# Mutating a minibinder against RPB4

The target was DNA-directed RNA polymerase II subunit RPB4.

Target sequence: LPIEFETAETLLNSEVHMLLEHRKQQNESAEDEQELSEVFMKTLSYTARFSRFKNRETIASVRSLLLQKKLHKFELACLANLCPETAEESKALIPSLEGRFEDEELQQILDDIQTKRSFQY

Starting minibinder: GMLAVTEEQIEISKETLKGLKKLYKKLIKRGDLKLARGVKLIGEMTDAVIDFLKALRKELKKGNQNDPDIQFIYKLLIAAASELARLYANLPKN

Predicted structure:
């Protein structure tokens, strides 16, 4: 597994999906391919179902954008995993955001995330 | 060990899901549809994580705790379940 993911305190669902898919591909390429457990396959499906970003470039861009903001690591993970549309929605789901940003700044962060999502194919 | 933590997390996540379902119904009745949507998403994630924790429990009961994949999945699922429970705990319940 990439070292930067192994040392991160939180992982995004999209990052976990990439790690599990990579492990699955390594297993499929091995000369003595082993059966992956039911729990492994269920977790892979979950991260695919709830992944908000489709490729490594988009994921890195979103993480870089959010790391530049004064966000706790929990808040960063929540914003990237839930991708709320409005500042009002984000503060309702993640109450610790209240008072941390002006509503216009928070909305711009959310709009930037949506822009990055809309340019991924 | 890992089995005991996994079993504890299953029970915590079941209580979290119960609370999320109750909150969802309350928000729908009140007309707070955007928060209700977020709560439903968190509930779906929690429901899925419970299913996966149960599958993990099965693997741990087989004695597979030393498999590196199981070790990674364990850390992931415990973290995910804890994050979802924390999200629920922080939601307004009024």
């Amino acid at each position: 597994l990439p070292i930067e993911f192994e040392t991160a305190e939180t992982l995004l669902n999209s990052e976990v999906h990439m790690l599990l898919e990579h492990r699955k591909q390594q297993n499929e390429s091995a000369e003595d391919e082993q059966e992956l457990s039911e729990v492994f396959m269920k977790t892979l499906s979950y991260t695919a179902r709830f992944s908000r970003f489709k490729n490594r470039e988009t994921i890195a861009s979103v993480r870089s954008l959010l790391l530049q903001k004064k966000l706790h690591k929990f808040e960063l993970a929540c914003l990237a995993n839930l991708c709320p549309e409005t500042a009002e929605e984000s503060k309702a789901l993640i109450p610790s955001l209240e008072g941390r940003f002006e509503d216009e700044e928070l909305q711009q962060i959310l709009d930037d995330i949506q822009t990055k999502r809309s340019f991924q194919y | 060990g890992m089995l005991a933590v996994t079993e504890e997390q299953i029970e915590i996540s079941k209580e979290t899901l119960k609370g999320l379902k109750k909150l969802y119904k309350k928000l729908i009745k009140r007309g707070d549809l955007k928060l209700a949507r977020g709560v439903k998403l968190i509930g779906e994630m929690t429901d899925a994580v419970i299913d996966f924790l149960k599958a993990l429990r099965k693997e741990l009961k087989k004695g597979n705790q030393n498999d590196p994949d199981i070790q990674f999945i364990y850390k992931l699922l415990i973290a995910a379940a804890s994050e979802l429970a924390r999200l629920y705990a922080n939601l307004p319940k009024n």

All structures and outcomes described here were computed, and none was measured in an experiment.

## A48L and A55F

The first variant combined A48L and A55F in the binder's second helix and was predicted to be deleterious. Binder Ala48 had rested against target Tyr46, and Ala55 against target Val39 and Lys42. With the larger side chains the binder could not be placed reliably, perhaps because one or both sites lacked room. The starting design remained the incumbent, the best design so far.

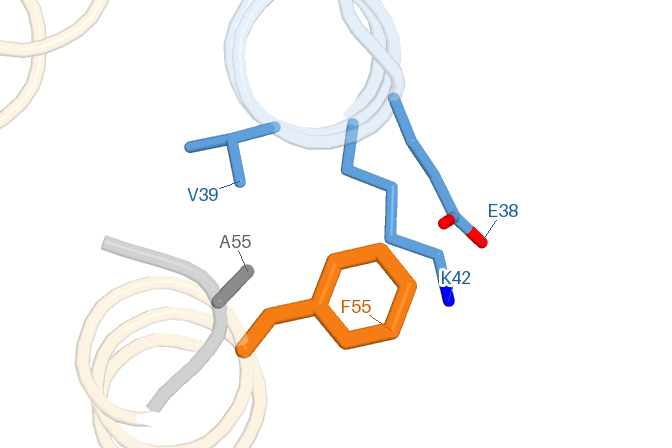
A55F near target Glu38, Val39 and Lys42, with the old side chain gray, the new one orange and target residues blue. Throughout, dashed lines are the polar contacts of just the one model drawn; the text goes by what most predictions agree on, which may be fewer bonds.

## M45Y and R86L

With M45Y in helix 2 and R86L in helix 3, the modelled interaction got weaker, and both were dropped. Leu86 still met target Phe74, while Tyr45 kept methionine's contacts with target Phe50 and Leu82 but lost Tyr46. Binder Leu41 and Val49 also lost packing, and Glu44 its salt bridge to target Arg49, suggesting that the rigid ring may have disturbed its neighbors.

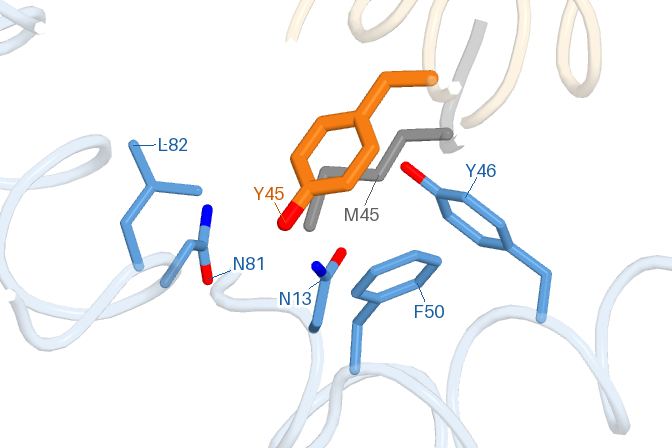
M45Y beside target Tyr46, Phe50 and Leu82.

## L77Y and R86V

The helix 3 mutations L77Y and R86V were predicted to be neutral together, so the incumbent stayed. Leu77 had only grazed target Val39 and Thr43, whereas tyrosine packed against Thr43 and hydrogen-bonded to it. Val86 retained target Phe74. Losses elsewhere, including binder Glu44's salt bridge to target Arg49, may have offset the gains.

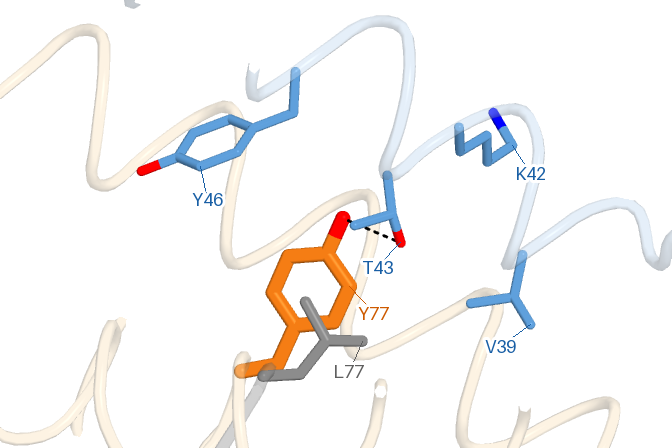
L77Y with target Val39, Lys42, Thr43 and Tyr46.

## L41M

L41M, in helix 2, left the modelled interaction essentially unchanged and was not kept. Leucine had touched target Phe50 and Leu82, while the more flexible methionine held only Leu82. The contacts did not explain why that loss was tolerated.

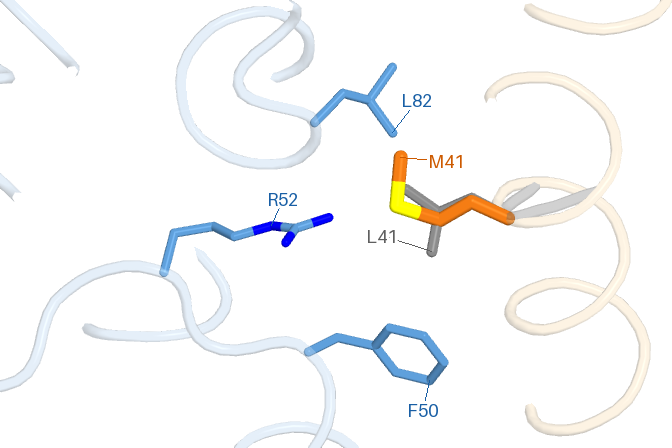
L41M near target Phe50, Arg52 and Leu82.

## G38W and F72R

Pairing G38W in helix 2 with F72R in helix 3 was predicted to stabilize the complex, and this variant became the incumbent. Gly38, lacking a side chain, had scarcely reached target Leu93. Tryptophan spread across target Leu82, Pro84 and Leu93 and donated a hydrogen bond to Glu89.

Arg72 gave up phenylalanine's packing against target Leu20, and binder Leu35 and Leu41 lost contacts too. The indole, suited to a hydrophobic patch with an acidic edge, plausibly outweighed these losses, although neither mutation was tested alone.

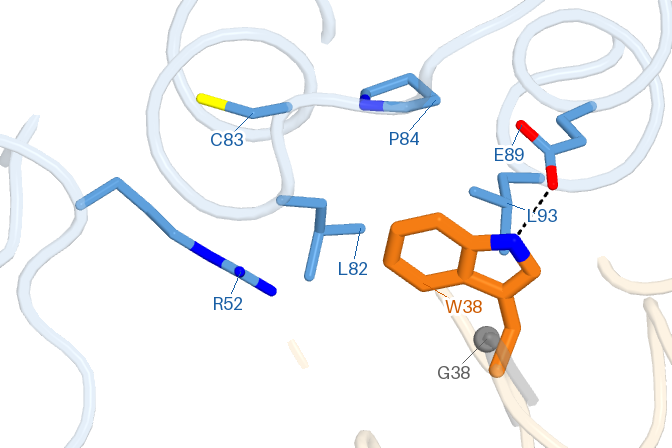
G38W among target Leu82, Pro84, Glu89 and Leu93.

## A48V and L87F

For A48V in helix 2 with L87F in helix 3, the predicted effect was strongly negative, and the pair was discarded. Both positions kept their target partners: Tyr46 for residue 48, and Phe74, Cys78 and Leu82 for residue 87. Binder Ile73 lost target Leu20 and Thr43, but that hardly explained so large a drop. Crowding by either larger side chain was a possible cause.

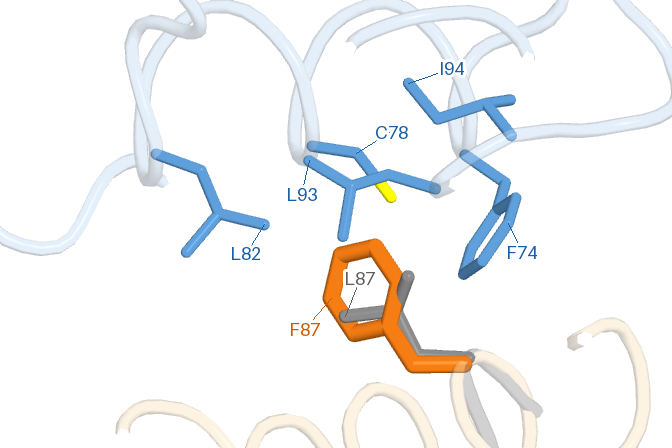
L87F beside target Phe74, Cys78 and Leu82.

## D51R and D69E

D51R in helix 2 and D69E in helix 3 were together predicted to destabilize the complex severely, and the incumbent stood. Binder Asp51 had formed a salt bridge with target Lys42, and Asp69 another with target Arg23 while touching Phe40. No trustworthy arrangement of the mutated complex emerged. Arg51 may have repelled the lysine, and the longer Glu69 may have fitted poorly despite keeping its charge.

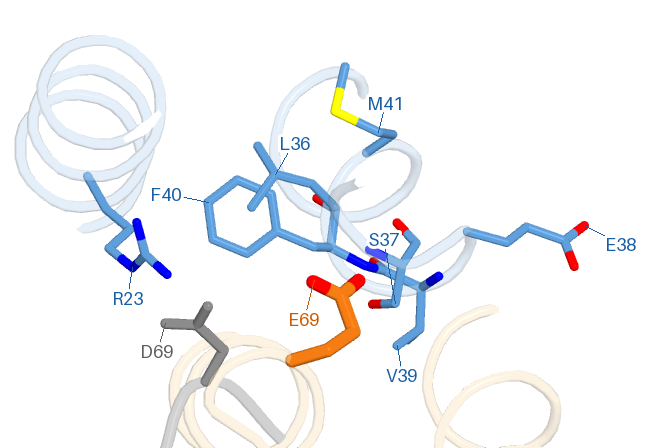
D69E, with the variant laid onto the earlier design's pose, near target Arg23 and Phe40.

## R72F and A79Q

The variant carrying R72F and A79Q, both in helix 3, was predicted to be beneficial and replaced the incumbent. Arg72 had only skimmed target Leu19 and Leu20; the restored phenylalanine packed against both, plus Leu1 and Leu11, a natural setting for a nonpolar ring. Ala79 had made no lasting contact, whereas glutamine reached target Thr10 and hydrogen-bonded to the Leu11 backbone. Either mutation or both could have supplied the gain, which came despite binder Ile73 losing target Leu20 and Thr43.

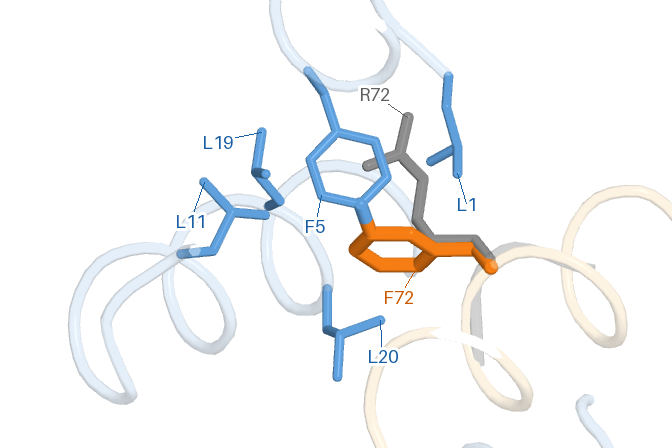
R72F among target Leu1, Leu11, Leu19 and Leu20.

## F52W and D69K

After F52W in helix 2 and D69K in helix 3, the modelled interaction got much weaker, so neither was retained. Binder Phe52 had lain against target Lys42 and Tyr46, and Asp69 had paired with target Arg23. The variant's placement was too uncertain to assign contacts. Lysine facing arginine would be expected to repel, and tryptophan may have been too bulky.

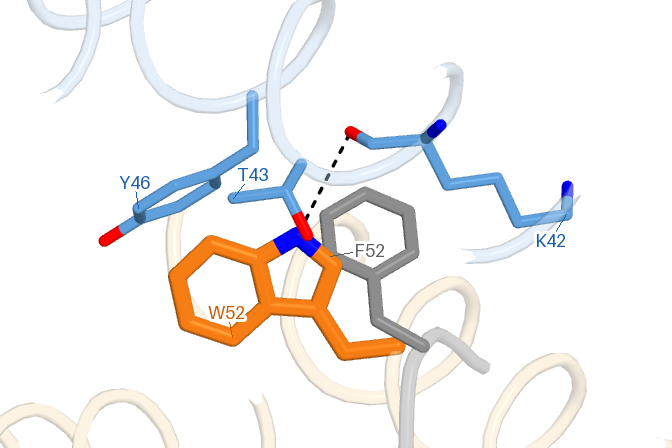
F52W near target Lys42, Thr43 and Tyr46.

## V49D and Q79R

V49D in helix 2 plus Q79R in helix 3 had a negative predicted effect and was set aside. Val49 had packed against target Tyr46, which aspartate hardly reached. Arg79 traded glutamine's contacts with target Thr10 and Leu11 for packing against Glu9 and hydrogen bonds to the Ala8 and Glu9 backbone. Replacing a nonpolar contact with a charge at position 49 may have been costly, though the two effects could not be separated.

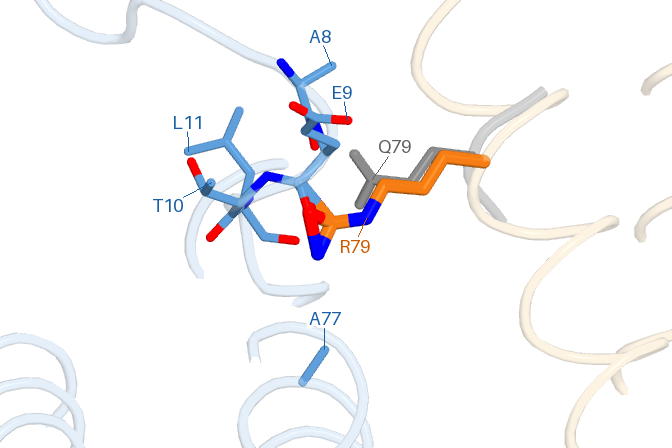
Q79R beside target Ala8, Glu9, Thr10 and Leu11.

## I73L

I73L, in helix 3, was predicted to be neutral, and isoleucine stayed. Leucine preserved the contacts with target Val39 and Phe40 and added Leu20 and Thr43, but binder Gln79 lost its hydrogen bond to target Leu11. The changes may have cancelled out.

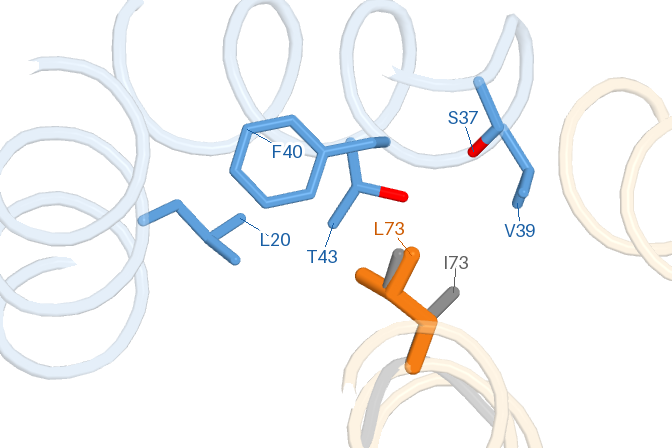
I73L with target Leu20, Val39, Phe40 and Thr43.

## E59N

The predicted effect of E59N in helix 2 was negligible, and the incumbent was unchanged. Glutamate and asparagine both merely brushed target Ser37 and Val39, suggesting that charge mattered little at this peripheral site.

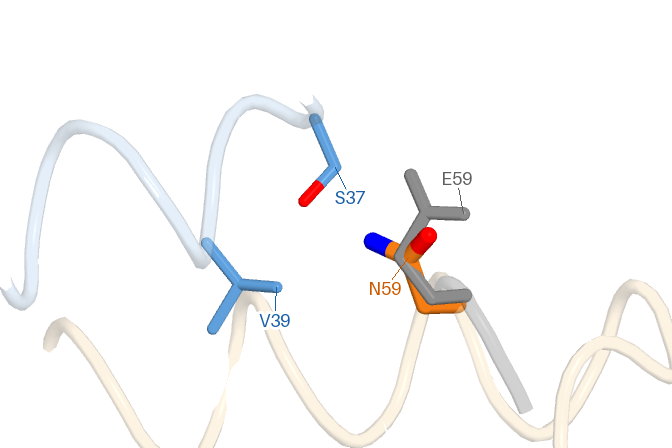
E59N near target Ser37 and Val39.

## F52D

F52D, in helix 2, was predicted to be strongly beneficial and produced a new incumbent. Phenylalanine had packed against target Lys42 and Tyr46, while aspartate kept only Lys42. Binder Glu59 gained target Val39, and binder Met45 lost target Tyr46.

These contacts did not account for so large a gain. Removing the ring may have relieved crowding. An acid near lysine could also be favorable, but no salt bridge appeared at this position.

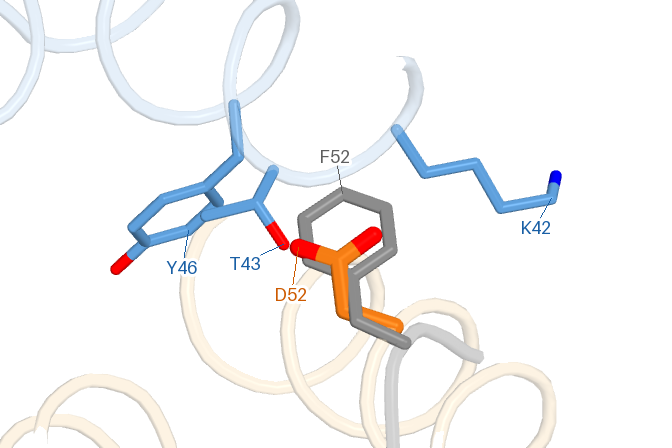
F52D beside target Lys42, Thr43 and Tyr46.

## D52I

At the same position, D52I left the modelled interaction about as strong as before, and aspartate was retained. Isoleucine touched target Tyr46 as well as Lys42, and binder Leu56 gained target Val39, while the salt bridge from binder Lys58 to target Glu38 disappeared. Because a nonpolar residue matched an acidic one, the earlier gain probably owed more to removing the aromatic ring than to adding charge.

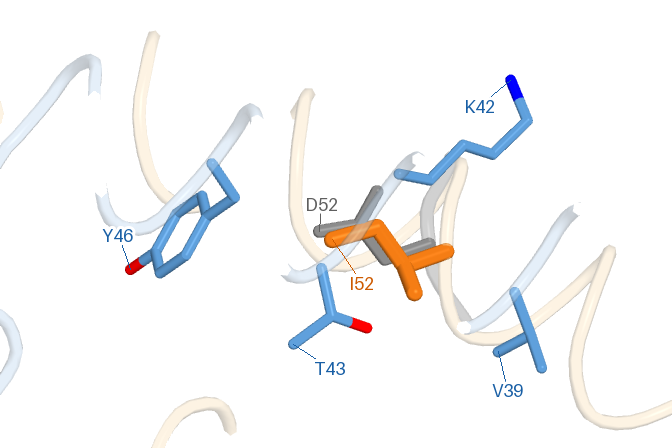
D52I with target Val39, Lys42 and Tyr46.

## L56W and I73Y

Introducing L56W in helix 2 and I73Y in helix 3 was predicted to destabilize the complex, so the incumbent held. Trp56 packed against target Val39, which leucine had only grazed, and Tyr73 kept isoleucine's target partners Val39 and Phe40. However, binder Glu59, Asp69 and Gln79 lost packing with target Ser37, Phe40 and Thr10, respectively. Added bulk around the valine may have nudged the helices away.

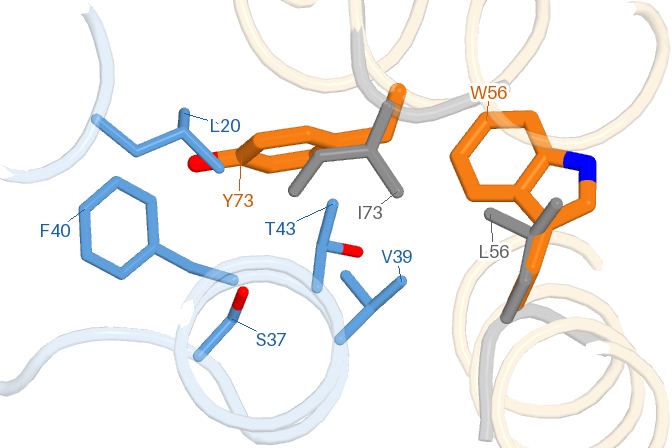
I73Y and L56W around target Ser37, Val39 and Phe40.

## L76T and N90A

Together, L76T and N90A in helix 3 were predicted to be neutral and were not adopted. Residue 76 still met target Val16, and residue 90 still met target Pro95, so the smaller side chains apparently sufficed.

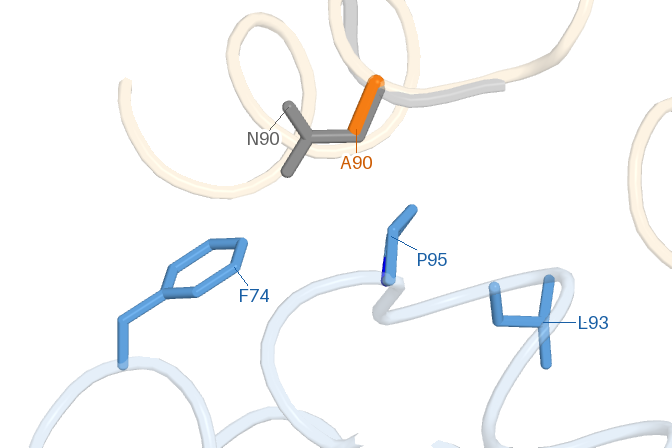
N90A near target Phe74, Leu93 and Pro95.

## The final design and what RPB4 favors

The best design overall was the incumbent established by F52D. It differed from the start by G38W, F52D and A79Q, with Phe72 restored. Its modelled interaction was far stronger than that of the start, and its interface was predicted with confidence.

Final sequence: GMLAVTEEQIEISKETLKGLKKLYKKLIKRGDLKLARWVKLIGEMTDAVIDDLKALRKELKKGNQNDPDIQFIYKLLIQAASELARLYANLPKN

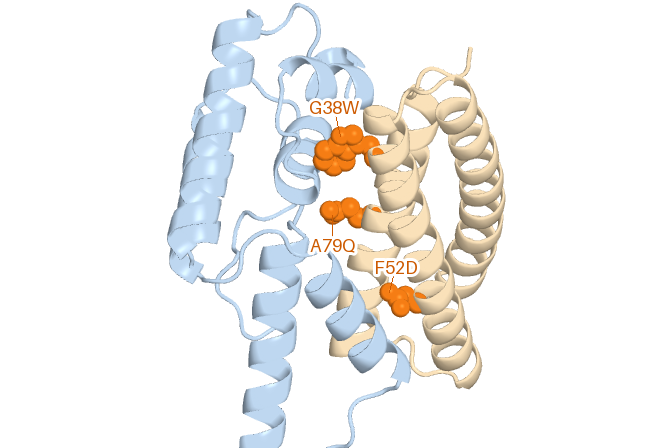
The final complex, with the target pale blue, the binder pale orange and side chains that differ from the start as orange spheres.

The predictions favored hydrophobic contacts along two binder helices. On helix 2, Trp38 covered target Leu82, Pro84 and Leu93 and hydrogen-bonded to Glu89. Binder Leu41 and Met45 met target Phe50, and the small Ala48 and Val49 met target Tyr46. On helix 3, Phe72 lay against target Leu11 and Leu20, Ile73 against target Val39 and Phe40, and Leu87 against target Phe74, Cys78 and Leu82.

The favored design also complemented the target's polar groups. Binder Glu44, Asp51, Lys58 and Asp69 paired with target Arg49, Lys42, Glu38 and Arg23, respectively, and binder Gln79 hydrogen-bonded to the target backbone. The clearest single preference was at binder position 52, for aspartate or isoleucine over phenylalanine.

The predictions disfavored variants with positive charge at binder position 51 or 69, an acid at 49, or extra bulk at 45, 48, 52, 55, 56, 73 or 87. Each of those warnings came from paired mutations, so the blame on any one position remained uncertain.